Side-chain changes at the interface of a minibinder and a DUF6894 protein

The target is a DUF6894 domain-containing protein from an unclassified Mesorhizobium, or possibly one domain of it: MPKFFFDVSDGGEVYHDARGVILPNEDSAKLRGCEIVTRLVVGTHHPKDESRELLCTIRDMAGRPMMKIRVESGAPVVSEETESPSAEE

The starting design is a 71-residue minibinder: SEEDIRRARALARLVSEEFNGRIGEKERELRSGKPSRRSRRRIRRRIRVLRASKSGFLSLAAELLRRLEAA

Backbone model:
């Protein structure tokens, strides 16, 4: 099963995920990333921290970003990396 | 998978419960009449942010559910 890495940036400090998580597919990884971001937003219920930016970057074993979940002013903005389905000859 | 669908639904419930609780607390504070005019403006702003956050996270969970169910 593939391994995914969940890096978190909180107000300028970056927490690199060196261990990773073994998950069956990309959809499971996206779900895990959303769970991480959601719990962080819930856990940072401090008024002064509402202006801080949170960013979770989901990477595969090649180090390629698959998805970025950004929280600005308390609201999430999600961007998924577009994958080309075409294989080159 | 069915497990991922259950987790995505649980995520939506967590969002609703946590944000509704926070919004309710601020709405009760606003109705109490105790906060000053400046504090009431700050409380109303916070409620707007909480509602936007709730809506954004619910939309995210809903999109995940759609993808998982389509698979």
């Amino acid at each position: 099963m593939p391994k995914f890495f969940f890096d978190v940036s909180d107000g300028g400090e970056v927490y690199h995920d060196a261990r990773g998580v073994i998950l069956p597919n990309e959809d499971s990884a996206k779900l895990r990333g959303c769970e991480i971001v959601t719990r962080l937003v819930v856990g940072t219920h401090h008024p002064k921290d509402e202006s801080r930016e949170l960013l979770c970057t989901i990477r595969d074993m090649a180090g390629r970003p698959m998805m970025k979940i950004r929280v600005e002013s308390g609201a999430p903005v999600v961007s998924e990396e577009t994958e080309s389905p075409s294989a080159e000859e | 998978s069915e497990e991922d669908i259950r987790r995505a639904r649980a995520l939506a419930r967590l969002v609703s419960e946590e944000f509704n609780g926070r919004i309710g607390e601020k709405e009760r504070e606003l109705r109490s009449g105790k906060p000053s005019r400046r504090s009431r403006r700050r409380i109303r702003r916070r409620i707007r942010v909480l509602r936007a956050s709730k809506s954004g996270f619910l939309s995210l969970a809903a999109e995940l559910l759609r993808r998982l169910e389509a698979a």

The site comprises a target helix running from Asp27 to Gly43, the loop before it, and an adjacent stretch from Val71 to Val78. It offers a largely nonpolar surface bordered by charged residues, and the binder meets it with two helices. All structures and binding outcomes here are computed rather than measured. Each variant is built from, and compared with, the best design so far, termed the incumbent. Changed residues always belong to the binder, and their contact partners to the target.

1. After Gly56Trp, the binder is predicted to hold the target far more loosely than the starting design does. Gly56, in the second helix, only grazes Pro76, and the variant yields no reliable structure of the complex. There may be no room here for an indole ring.

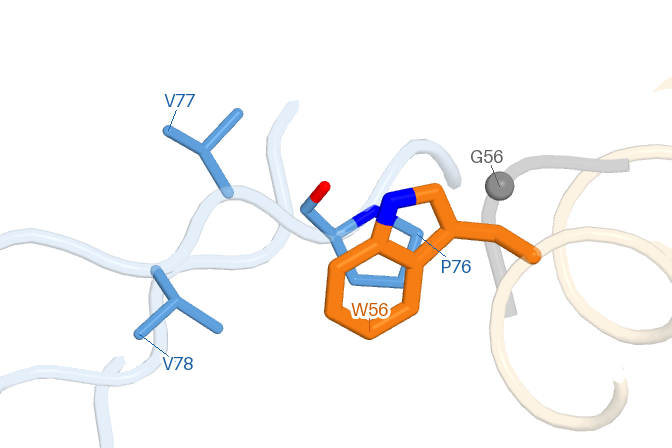
Gly56Trp near target Pro76, Val77 and Val78, with the old side chain gray, the new one orange and target residues blue. Dashes in these pictures mark polar contacts in a single prediction; the discussion ignores those that don't recur across predictions.

2. Following Leu60Ile, the modelled complex shows improved binding, and the variant becomes the incumbent. In the second helix, leucine rests against Cys34 and Val78, whereas isoleucine meets Pro76 and Val78. Branching nearer the backbone may fit this nonpolar patch better, although contacts also shift along the first helix.

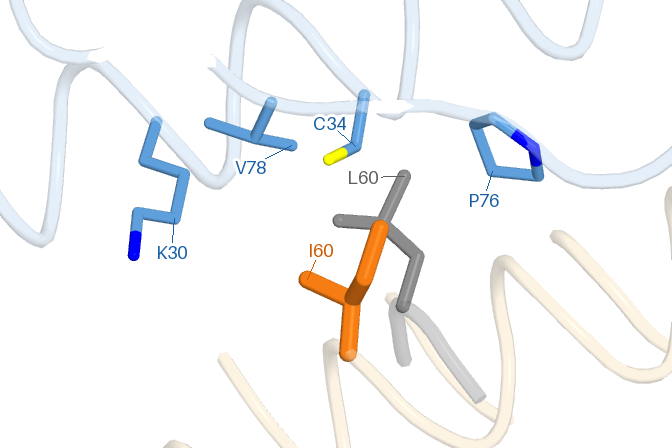
Leu60Ile with target Cys34, Pro76 and Val78.

3. The next change is Leu14Tyr, and the predicted outcome is a decline in binding. In the first helix, leucine lies against Glu35 and Arg39; tyrosine keeps Arg39 but trades Glu35 for Thr38. Binder Phe19 loses Thr38, and binder Asp4 and Arg7 lose hydrogen bonds to Asn25 and Ser28, suggesting that the ring unsettles the helix in this setting.

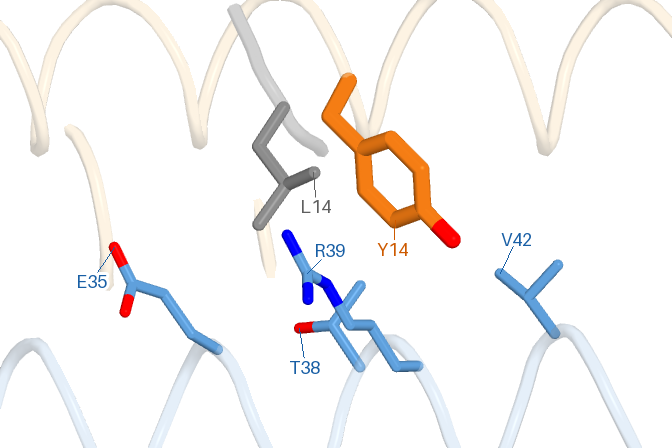
Leu14Tyr with target Glu35, Thr38 and Arg39.

4. Relative to the incumbent, Glu18Lys is expected to bind worse. The first-helix glutamate touches Thr38, while lysine lies against Val42 and brings its positive charge close to Arg39. Repulsion between the two is a plausible cause.

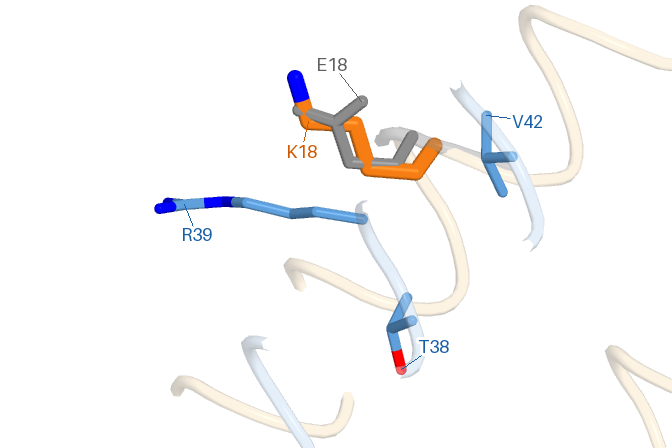
Glu18Lys with target Thr38, Arg39 and Val42.

5. The variant combining Leu14Tyr and Glu27Arg should, by prediction, bind less tightly than the incumbent. Tyrosine now meets Thr38 and Val42 in place of Glu35 and Arg39. Binder position 27 makes no lasting contact with either side chain, and the decline resembles that with Leu14Tyr alone.

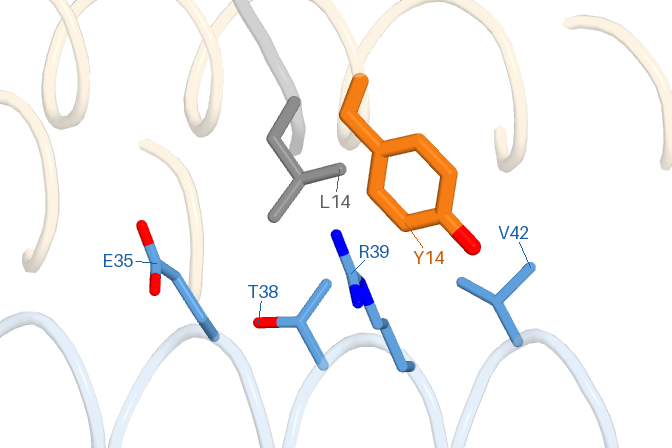
Leu14Tyr with target Glu35, Thr38, Arg39 and Val42.

6. After Phe19Leu, the modelled binder holds on far more loosely than the incumbent. The first-helix phenylalanine spans Thr38, Val41 and Val42, but leucine reaches only Val42. Nonpolar coverage shrinks, although this need not be the cause of the decline.

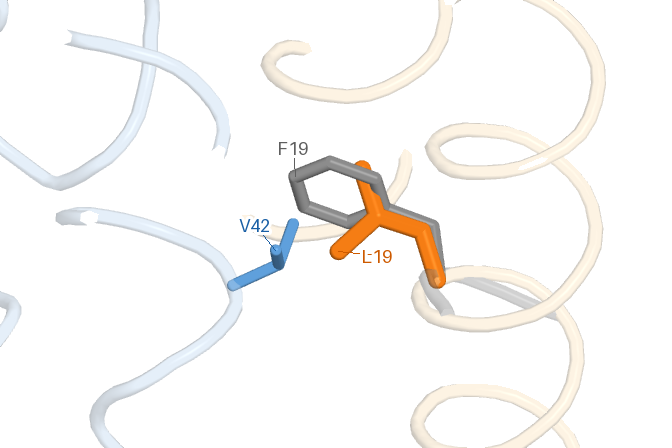
Phe19Leu by target Val42, with the old binder laid onto the new pose.

7. Following Asp4Tyr, the complex shows severely impaired binding in the prediction. Near the start of the first helix, aspartate hydrogen-bonds to Asn25 and Ser28. Tyrosine merely leans on Ser28, and binder Arg7 also loses its bond to that serine. This polar edge seems to suit a compact hydrogen-bond acceptor.

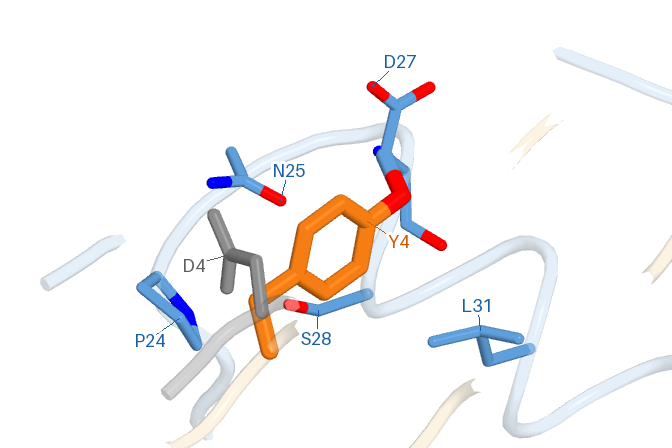
Asp4Tyr with target Asn25 and Ser28.

8. Leu50Phe and Arg67Lys are introduced together in the second helix, and computed binding is essentially unchanged, so neither is kept. Phenylalanine settles against Val41, which leucine only brushes. Lysine preserves the salt bridge to Asp27 and escapes arginine's proximity to the like-charged Lys30. These apparent gains bring no net benefit.

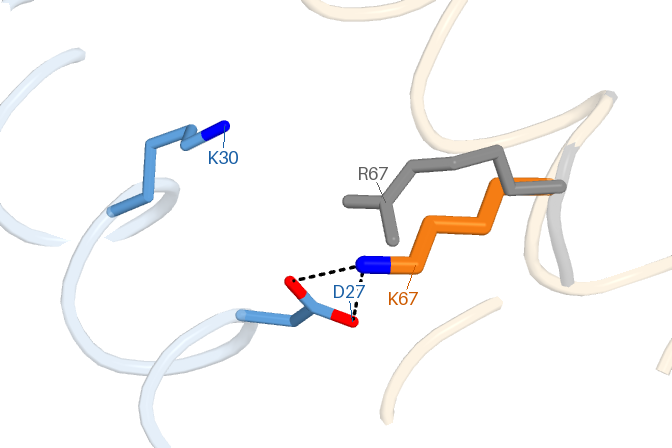
Arg67Lys with target Asp27 and Lys30.

9. Relative to the incumbent, Phe19Tyr is predicted to bind far worse. The ring retains Val41 and Val42 but leaves Thr38, and binder Arg22 no longer rests on Val42. The added hydroxyl may be awkward on so large a side chain, though the modest contact changes hardly account for the size of the loss.

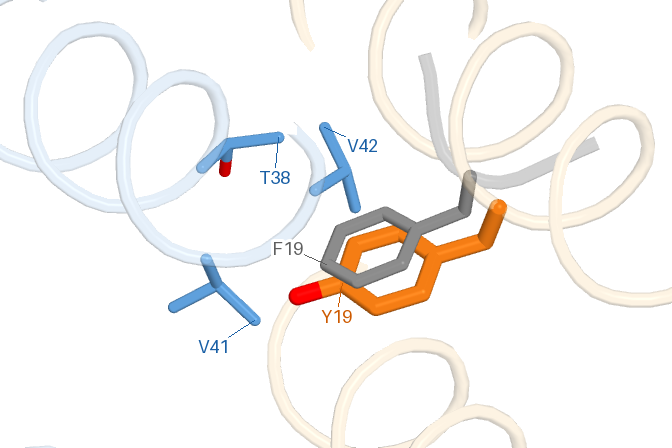
Phe19Tyr with target Thr38, Val41 and Val42.

10. The Leu14Thr variant is expected to bind much less tightly than the incumbent. Threonine scarcely reaches Glu35 and Arg39, against which leucine sits. It is probably too short to cover their aliphatic stems, and its branching is also less favorable in a helix.

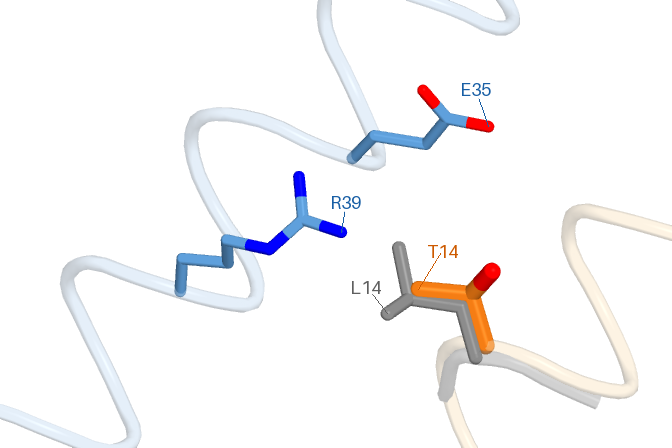
Leu14Thr with target Glu35 and Arg39.

11. After Ser53Trp and Arg67His, the predicted hold on the target is far looser than the incumbent's. Tryptophan lies against Val41, Val71 and Gly74 but forfeits serine's hydrogen bond to the Gly74 backbone. Histidine replaces the Asp27 salt bridge with a hydrogen bond. Either loss could matter, and their effects cannot be separated.

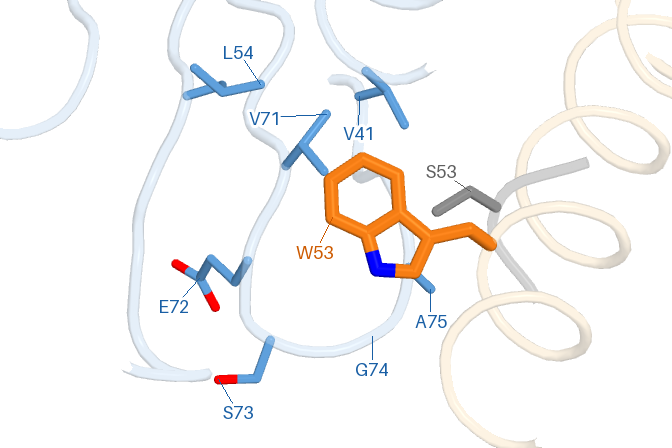
Ser53Trp with target Val41, Val71 and Gly74.

12. Following Phe19Gln, the modelled complex shows essentially unchanged binding, and the incumbent stays. Glutamine touches only Val42, just as leucine does in variant 6, yet avoids the large penalty. The contacts do not explain this difference, and position 19 evidently follows no simple rule of size or hydrophobicity.

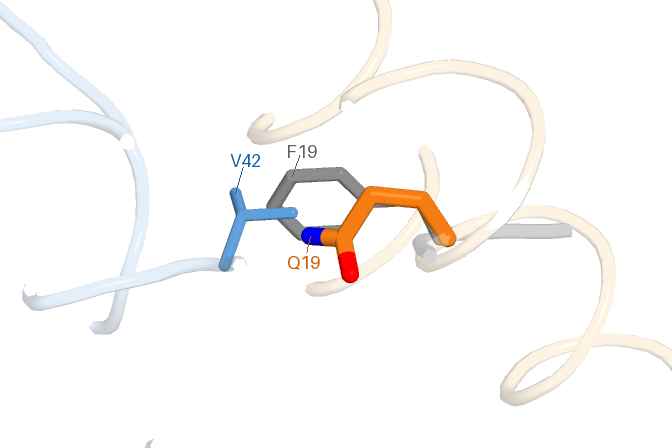
Phe19Gln by target Val42, with the old binder laid onto the new pose.

13. Val15Gln and Ala52Gln are made together, and the predicted outcome is a steep decline. In the incumbent, Val15 just reaches Thr38 from the first helix, and Ala52 sits against Gly74 from the second. No dependable arrangement emerges for the variant. Either longer, polar side chain might crowd the interface.

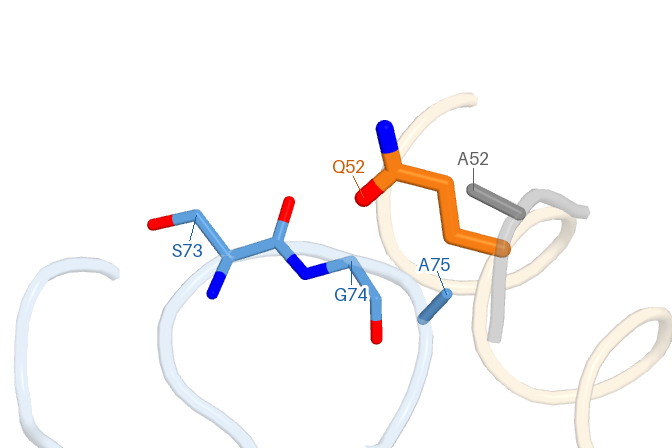
Ala52Gln near target Ser73, Gly74 and Ala75, with the variant laid onto the earlier design's pose.

14. Relative to the incumbent, Leu14Tyr with Leu68Phe is predicted to bind far better, and both changes are carried forward. Tyrosine again moves from Glu35 to Thr38 while keeping Arg39. Near the end of the second helix, Leu68 hardly meets Asp27, whereas phenylalanine covers Asp27, Ser28 and Leu31. Since Leu14Tyr alone is unfavorable, the gain likely comes from Phe68 or from the combination.

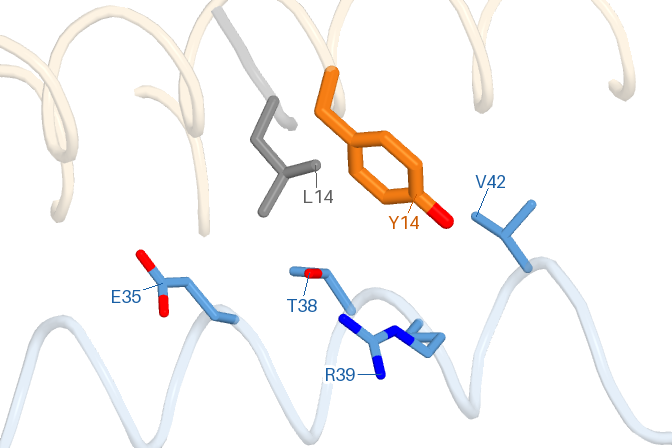
Leu14Tyr with target Glu35, Thr38 and Arg39.

15. The Phe68Val variant should, in the model, bind far less tightly than the new incumbent. Valine retains Asp27 but cannot reach Ser28 or Leu31, and binder Ala8 also loses Leu31. This single change supports the inference that a broad ring is valuable over the start of the target helix.

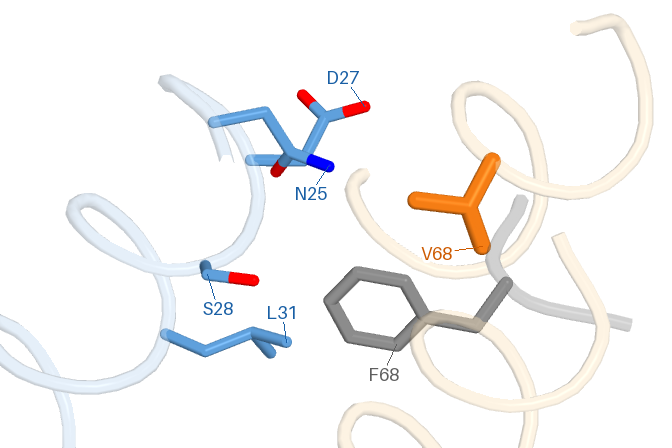
Phe68Val with target Asp27, Ser28 and Leu31.

16. After Phe19Leu and Lys26Tyr, the binder is expected to hold on about as tightly as the incumbent, which is retained. Leucine nearly loses touch with Val41 and Val42, while Tyr26 hydrogen-bonds to the His45 backbone where lysine has no persistent partner. The new bond may offset a cost at position 19, or that cost may be smaller in this background.

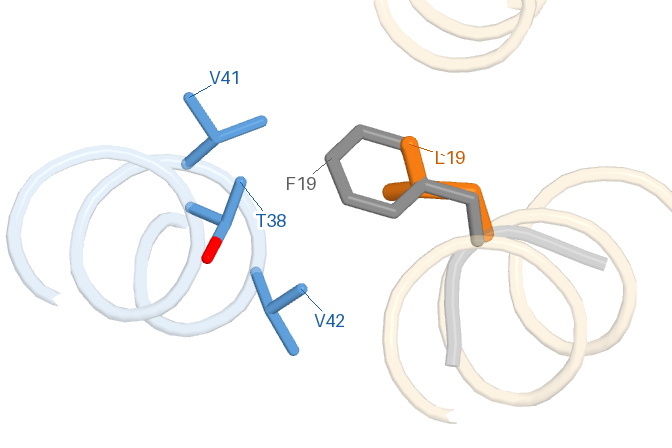
Phe19Leu with target Val41 and Val42.

17. Following Glu18Lys and Lys26Tyr, predicted binding is essentially unchanged, and neither change is adopted. Lysine touches Val42 as glutamate does, this time without approaching Arg39. Tyr26 again bonds to the His45 backbone, while binder Ser53 loses its bond to Gly74. Any benefit of Tyr26 alone remains unresolved.

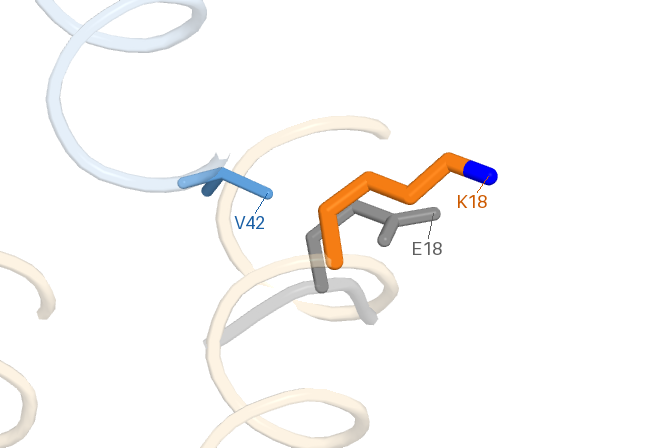
Glu18Lys with target Val42.

18. Asp4Glu and Phe57Leu are made together, and computed binding declines. Glutamate preserves the hydrogen bond to Ser28. In the second helix, Phe57 spans Cys34, Val37, Thr38, Val71 and Pro76, whereas leucine keeps only Cys34 and Thr38. An underfilled nonpolar hollow is the likelier explanation, although neither change is tested alone.

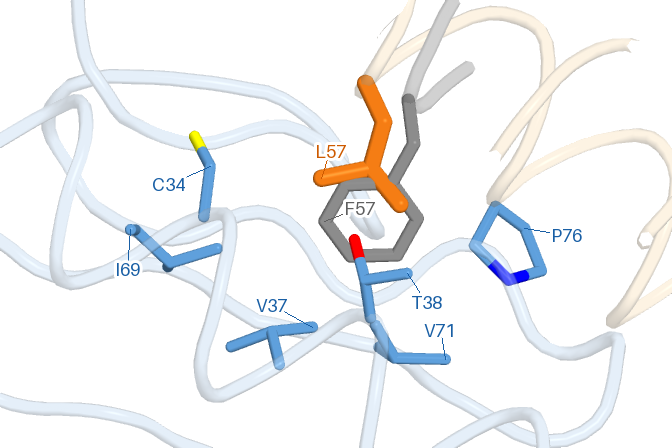
Phe57Leu with target Cys34, Val37, Thr38, Val71 and Pro76.

The best design overall is variant 14, which carries Leu14Tyr, Leu60Ile and Leu68Phe. It has a confidently modelled interface and is predicted to bind far better than the starting design.

Its sequence is: SEEDIRRARALARYVSEEFNGRIGEKERELRSGKPSRRSRRRIRRRIRVLRASKSGFLSIAAELLRRFEAA

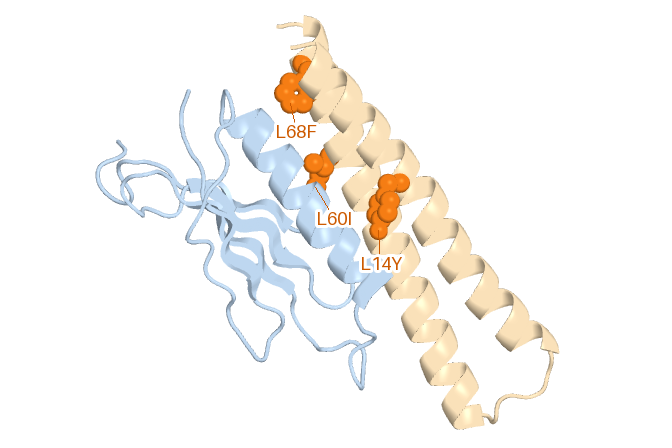
The final complex, with the target pale blue, the binder pale orange and side chains that differ from the start as orange spheres.

The predictions favor a binder that covers the target helix and its adjoining hollow with well-fitted nonpolar side chains. These include Phe57 between Val37, Val71 and Pro76, Ile60 against Cys34 and Pro76, and Phe68 over Asp27, Ser28 and Leu31, supported by binder Leu11 and Leu64, which are never varied. Position 14 appears to need enough length to reach target Arg39, with tyrosine appearing in an improved design only alongside Phe68. Phenylalanine is the safest choice at position 19, although glutamine is tolerated.

At the margins, the predictions favor keeping a hydrogen-bond acceptor at position 4 for target Ser28, a positive charge at 67 for target Asp27, and small residues at 52, 53 and 56 beside the target's Gly74–Pro76 loop. They argue against bulk along that loop, tyrosine at 4 or 19, short side chains at 14 or 68, and a positive charge that approaches target Arg39.